# Side-chain edits to a minibinder against a Sphingobacterium Hsp90 activator homologue

The target was the Activator of Hsp90 ATPase homologue 1/2-like C-terminal domain-containing protein from Sphingobacterium, possibly one domain of it: MSQDIIHIERTYPISPAALWQAMTDKKKLKDWFFDIPNFSTEVGAEFEFSKMEQENKNFHQCQVLEVKPGELFRFTWRHPKLPQGNSIITWRFIPRRGATTLHLTHEGLEHFKDAGDQFSQERFETGWERILGDSLTKFIEKL

The starting design was a 73-residue minibinder: QPPAFEDPADEARFERLLRRRTPEQARRLRELAQQSEIMREAFRQLAGGGTENGYDKFLMYYNFTPPELWRDQ

The predicted pose of the binder on its target:
């Protein structure tokens, strides 16, 4: 049932182009998100976030599905050691007067229901809400 | 309670993070920190500077990591 979709909206007082850059430039990502040396916006490209330099056990695999510069960035998320399946994360950049609304969706999380109550939609939503609502917000305020 | 981190500065930063969680969340994070070097190293790398941004990165890492992966390689 596709109704188990995370939806987060936040409006930032910068242009769509500026928000796009904040979320797709790997130097900026390193500041507010994670260090992703292999980050790319090429469709089909793979990257990993939360991968520790000296630890290869816990990383999150992503593959770029769709890119519309300044408008949409869509990628998969999976962990190689979870049961089969991908989730899909979409960042949409919606122009407003003097601002941009980021609409994030994260869907396909039902694939991970058997990983226990601790590994649920609530955890993914909490993770997104904090890093967007605090870290990205503060990064943008410093611009 | 026994400290999870050998470095007192890391322990202090971790305690500051825990004060912002519910009692149950704090208990779970502390238990994990005491049992998992993987978790301790992630905290040091992501939140070792003691910034709010570092705490957010660490919490996202924690929330996106399957619980069983903290216990082995």

The site on the target combined hydrophobic residues, including Phe33, Phe34, Met52, Trp77, Phe124 and Trp128, with charged ones such as Lys81, Arg123, Arg130 and Asp134. The binder met it mainly through its third and fourth helices and the loop that followed.

Every structure and outcome here was computed, and none was confirmed by experiment. Each design was compared with its parent, the best design up to that point, and its edits were carried forward only if it did better.

1. Changing glutamine 45 to phenylalanine sharply decreased predicted affinity. In the parent, Gln45 on the third helix lay against the target's Met52. An aromatic ring can suit a methionine neighbor, but this one may have been too bulky or rigid for the space. The variant could not be placed reliably, so its own contacts were unknown.

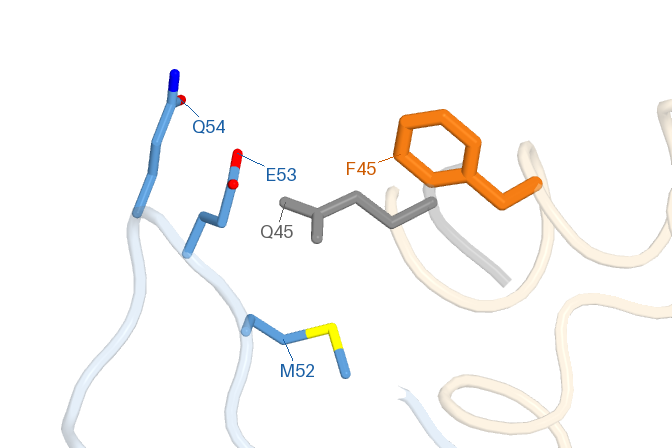
Glutamine 45 to phenylalanine, overlaid on the parent's pose, with the old side chain in gray, the new one in orange, and target residues Met52, Glu53 and Gln54 in blue. In every panel, a dashed line is a polar contact in that particular model; only those that persist from model to model count as bonds in the text.

2. Editing glutamate 52 to aspartate and tryptophan 70 to serine caused a large decrease in predicted affinity. The binder's Glu52 had only grazed the target's Lys138, and its Trp70 had no lasting partner on the target. Those contacts did not explain the loss, and the variant gave no dependable structure to examine.

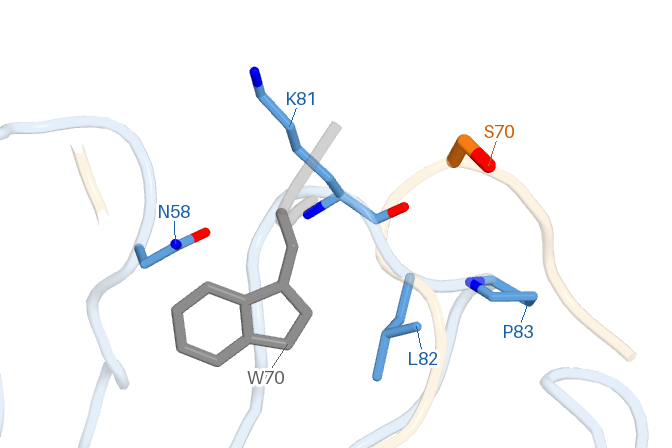
Tryptophan 70 to serine, overlaid on the parent's pose near target residues Lys81, Leu82 and Pro83.

3. With aspartate 56 changed to valine and asparagine 63 to glutamate, predicted affinity decreased steeply. Asp56 had formed a salt bridge with the target's Arg130 and a hydrogen bond with its Ser135, while Asn63 had met the target's Arg123 through packing and a backbone hydrogen bond. Valine's side chain could supply neither of aspartate's polar links, a plausible cost, but the new pose was uncertain and either edit could have been responsible.

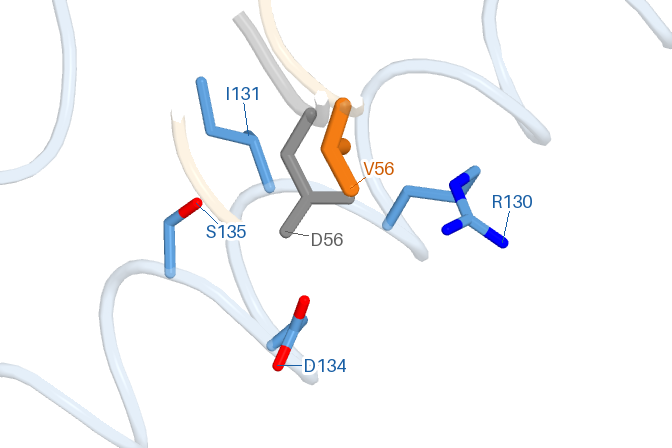
Aspartate 56 to valine, overlaid on the parent's pose beside target residues Arg130, Asp134 and Ser135.

4. The single edit of leucine 46 to glutamine greatly decreased predicted affinity. Leu46 had nestled against the target's Phe34 and Met52. No trustworthy pose emerged, but a polar amide probably fitted this greasy patch poorly, giving up water without finding hydrogen bonds in return.

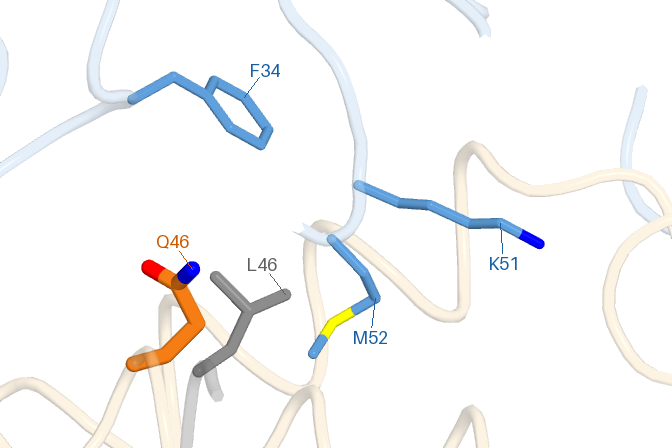
Leucine 46 to glutamine, with target residues Phe34, Lys51 and Met52.

5. Changing tyrosine 61 to leucine and threonine 65 to glutamine decreased predicted affinity. Tyr61 had rested on the target's Ser50, Met52 and Asn58, whereas Thr65 had made only glancing contacts. Losing the broad ring seemed the likelier cause, although the edits were not separated and the variant's placement was unreliable.

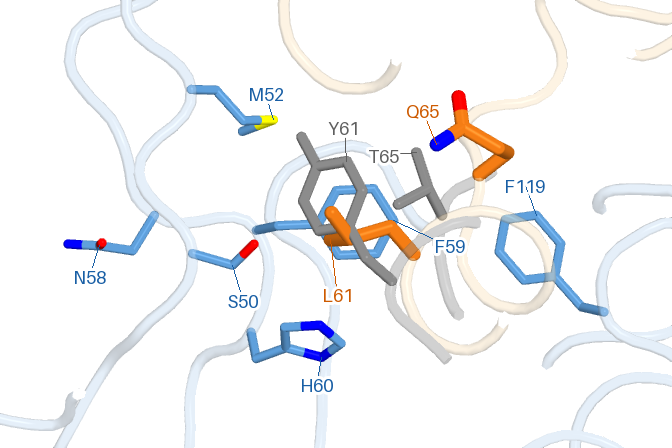
Tyrosine 61 to leucine and threonine 65 to glutamine, with target residues Ser50, Met52, Asn58 and His60.

6. Taking leucine 69 to aspartate brought a large decrease in predicted affinity. From the binder's final loop, Leu69 had leaned on the target's His79 and Lys81. An acid might be expected to pair with lysine, yet no convincing pose resulted. The position may instead have relied on nonpolar contact with the histidine ring and the lysine's carbon chain.

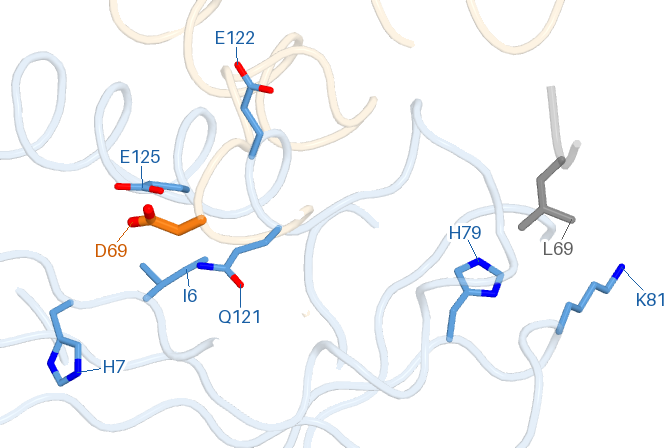
Leucine 69 to aspartate, overlaid on the parent's pose with target residues including His79 and Lys81.

7. When methionine 60 went to serine and leucine 69 to tryptophan, predicted affinity decreased sharply. Met60 had reached among the target's Phe33, Phe34, Gly127, Trp128 and Ile131. Small, polar serine probably left that pocket underfilled, and tryptophan may have crowded the loop contact. With both edits present and the pose unresolved, their shares could not be assigned.

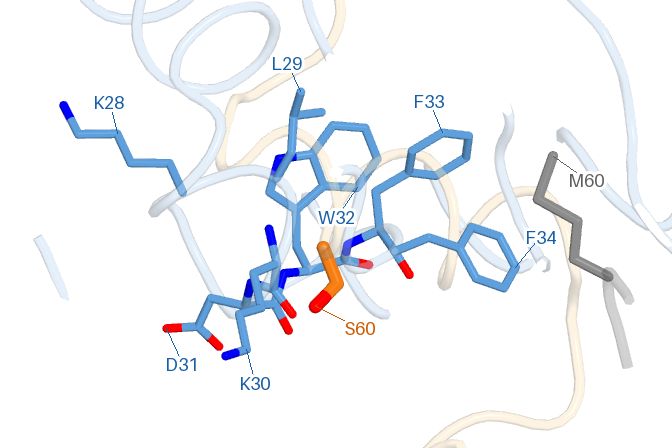
Methionine 60 to serine, overlaid on the parent's pose near target residues Trp32, Phe33 and Phe34.

8. Changing asparagine 63 to tyrosine left predicted affinity about the same. Tyr63 stayed against the target's Arg123 and also reached its Thr126 and Gly127, but the backbone hydrogen bond to Arg123 disappeared. The added packing may have roughly offset the lost bond. The edit was not kept.

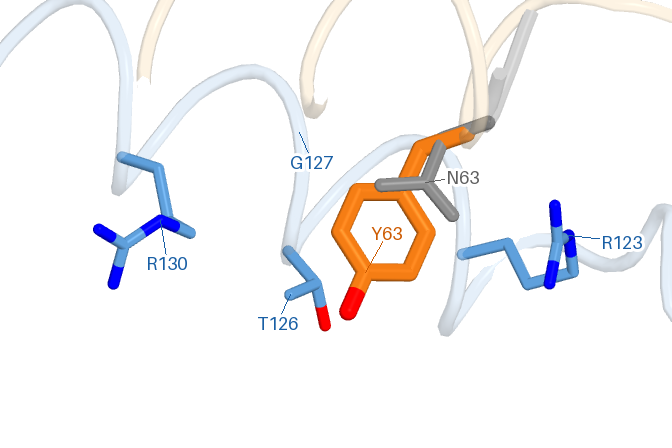
Asparagine 63 to tyrosine, with target residues Arg123, Thr126 and Gly127.

9. Editing tyrosine 62 to tryptophan and proline 67 to leucine strongly decreased predicted affinity. Tyr62 had lain along the target's Arg123, with a backbone hydrogen bond to it, and Pro67 had touched the target's Gln118 and Phe119. A larger ring may have fitted badly, or losing proline may have loosened the loop. The modelled complex was too uncertain to tell.

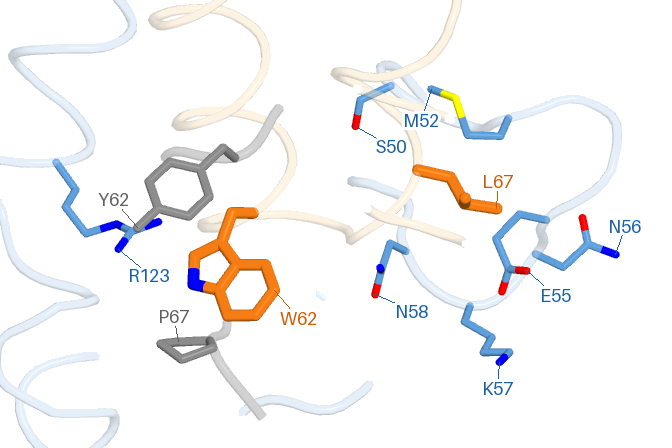
Tyrosine 62 to tryptophan and proline 67 to leucine, overlaid on the parent's pose with target residues including Met52, Asn58 and Arg123.

10. Changing glutamine 25 to glutamate increased predicted affinity, and this design became the parent. Neither side chain, on the binder's second helix, held a steady contact with the target, so the contacts did not explain the gain. Longer-range attraction to the target's basic residues was one possibility.

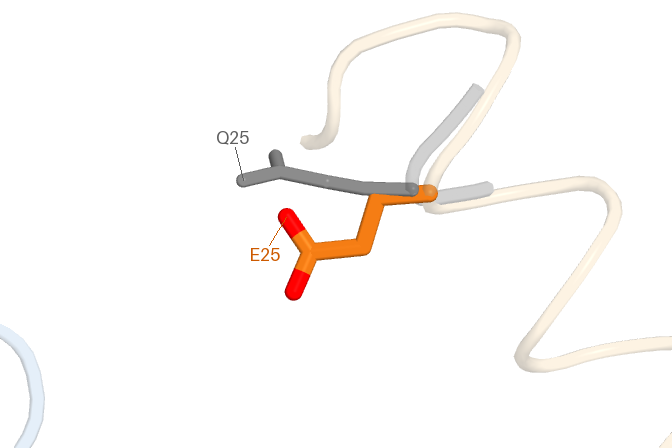
Glutamine 25 to glutamate, with no target residue close enough to be drawn.

11. With proline 66 edited to methionine, predicted affinity decreased greatly. Pro66 had sat against the target's His79, Leu82 and Phe119. Methionine is also nonpolar, which suggested that proline's compact shape or its restraint on the backbone mattered here. The variant's own contacts could not be established.

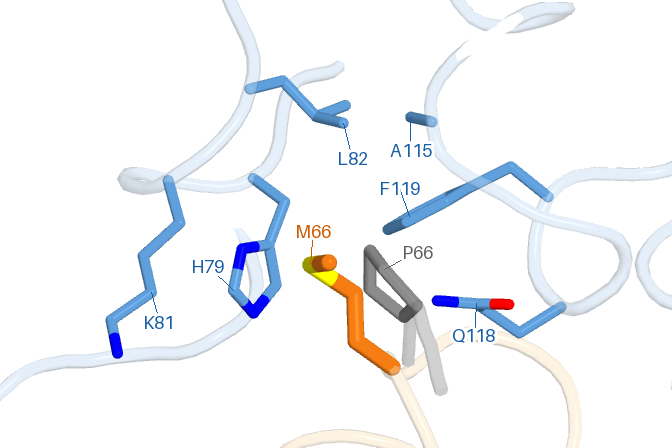
Proline 66 to methionine, with target residues His79, Leu82 and Phe119.

12. Combining aspartate 56 to serine with tyrosine 61 to glutamine gave a steep decrease in predicted affinity. In this parent, Asp56 still bonded to the target's Arg130 and Ser135, and Tyr61 supplemented its packing by hydrogen bonding to the target's Asn58. Both replacements were polar, but one lacked the charge and the other the ring. Either loss could have mattered, and no reliable pose was available.

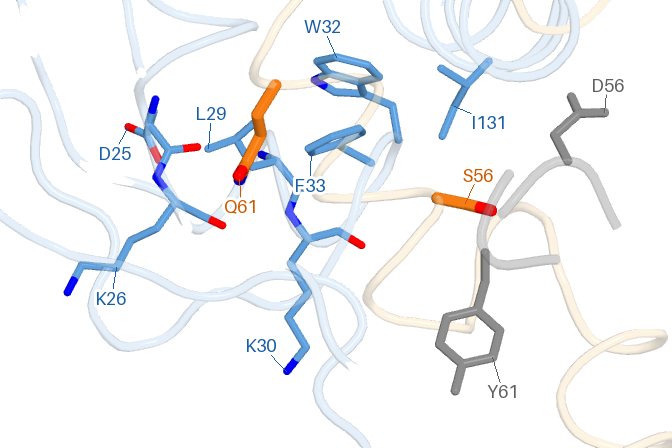
Aspartate 56 to serine and tyrosine 61 to glutamine, overlaid on the parent's pose with target residues including Trp32, Phe33 and Ile131.

13. Changing aspartate 56 to isoleucine and tyrosine 62 to arginine sharply decreased predicted affinity. The pose was again doubtful, but isoleucine could not form Asp56's salt bridge, and arginine may have been repelled by the target's Arg123, where Tyr62 had rested. Every replacement of Asp56 had fared badly, though always alongside another edit.

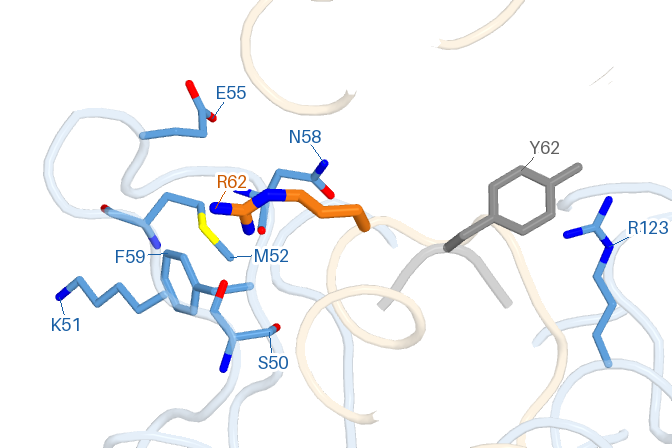
Tyrosine 62 to arginine, overlaid on the parent's pose with target residues including Met52, Phe59 and Arg123.

14. Editing lysine 57 to leucine and glutamine 73 to aspartate produced a large decrease in predicted affinity. Lys57 had stretched along the target's Phe33 and Phe34 and hydrogen bonded to the backbone of its Lys30, while the binder's terminal Gln73 had only brushed the target's Lys81. Losing lysine's reach and polar tip seemed the likelier cause, but the paired edits and uncertain placement left that open.

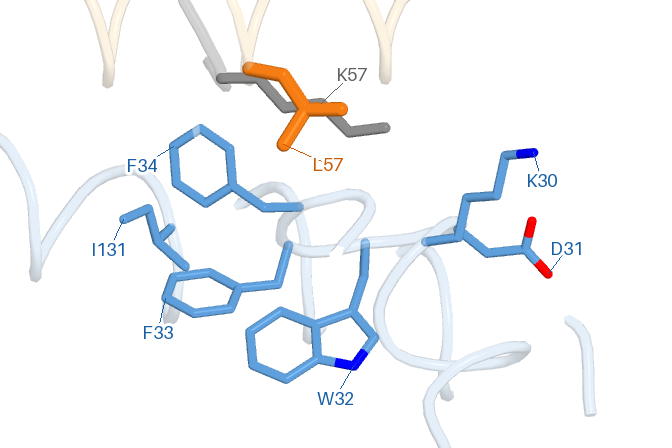
Lysine 57 to leucine, with target residues Lys30, Phe33 and Phe34.

15. When methionine 60 went to phenylalanine and phenylalanine 64 to methionine, predicted affinity increased greatly, and both edits entered the parent. Phe60 kept methionine's partners and also reached the target's Trp77. Met64 retained the target's Trp77, Phe124 and Trp128, gave up its His60 and His106, and added a backbone hydrogen bond to its His79. The ring may have filled the aromatic pocket better from position 60, with flexible methionine adapting one helical turn away, but neither edit was tested alone. Other contacts shifted too: the binder's Tyr61 gained the target's Phe34, while the binder's Leu46 lost the target's Met52.

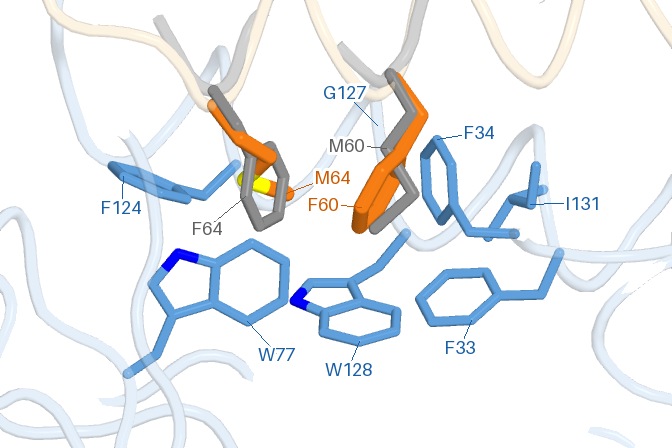
Methionine 60 to phenylalanine and phenylalanine 64 to methionine, with target residues Phe33, Phe34, Trp77, Phe124 and Trp128.

16. Changing arginine 21 to alanine and glutamate 37 to proline increased predicted affinity, and both edits were kept. Arg21, in a binder loop, had held a positive charge close to the target's Arg130, which Ala21 only skimmed. Arg130 now formed its salt bridge with the binder's Glu25 instead of Asp56, and the binder's Arg20 paired with the target's Asp134, albeit near the target's like-charged Lys138. Relief of repulsion plausibly helped. Position 37 had no steady target contact before or after, although proline could have influenced the third helix.

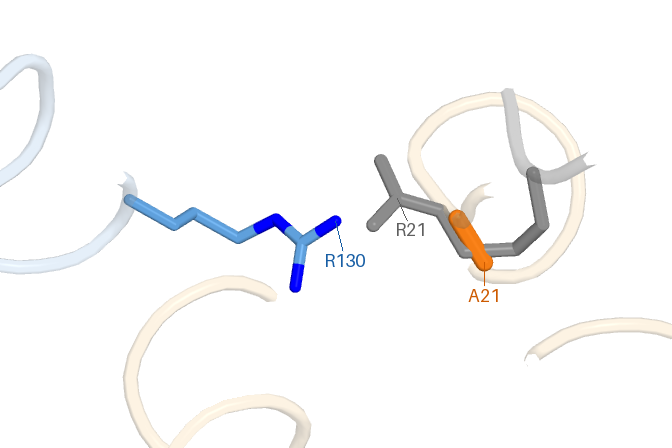
Arginine 21 to alanine beside the target's Arg130, with the old binder overlaid on the new pose.

Design 16 was the best overall, with a confidently modelled interface and predicted affinity far above the start. It carried glutamine 25 to glutamate, methionine 60 to phenylalanine, phenylalanine 64 to methionine, arginine 21 to alanine and glutamate 37 to proline.

Its sequence was: QPPAFEDPADEARFERLLRRATPEEARRLRELAQQSPIMREAFRQLAGGGTENGYDKFLFYYNMTPPELWRDQ

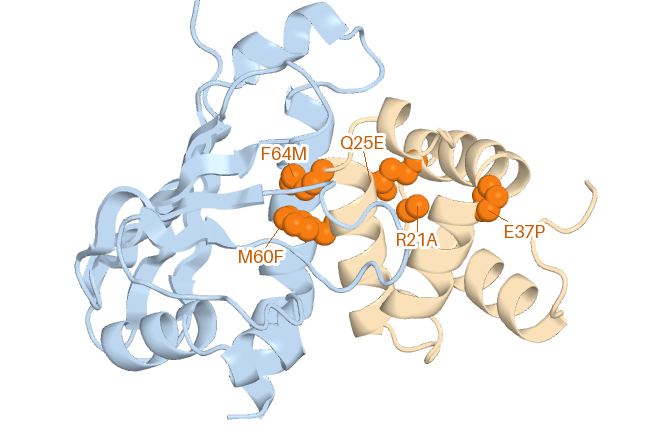
The whole final complex, with the target in pale blue, the binder in pale orange and side chains that differ from the start as orange spheres.

The predictions favored a binder whose fourth helix filled the target's aromatic pocket with large hydrophobic side chains, best of all Phe60 paired with Met64. Around that center, single edits supported keeping the binder's Gln45, nonpolar Leu46 and Leu69, and compact Pro66. Paired edits gave less direct support for acidic Asp56, long, polar-tipped Lys57, aromatic Tyr61 and Tyr62, and Pro67. Position 63 accepted either asparagine or tyrosine.

Near the target's Arg130, the predictions favored an acid at binder position 25 and, on paired evidence, a small neutral residue at 21. They argued against polar side chains at the hydrophobic contacts, a bulky ring at 45, replacing the final loop's prolines, and probably positive charges facing the target's arginines.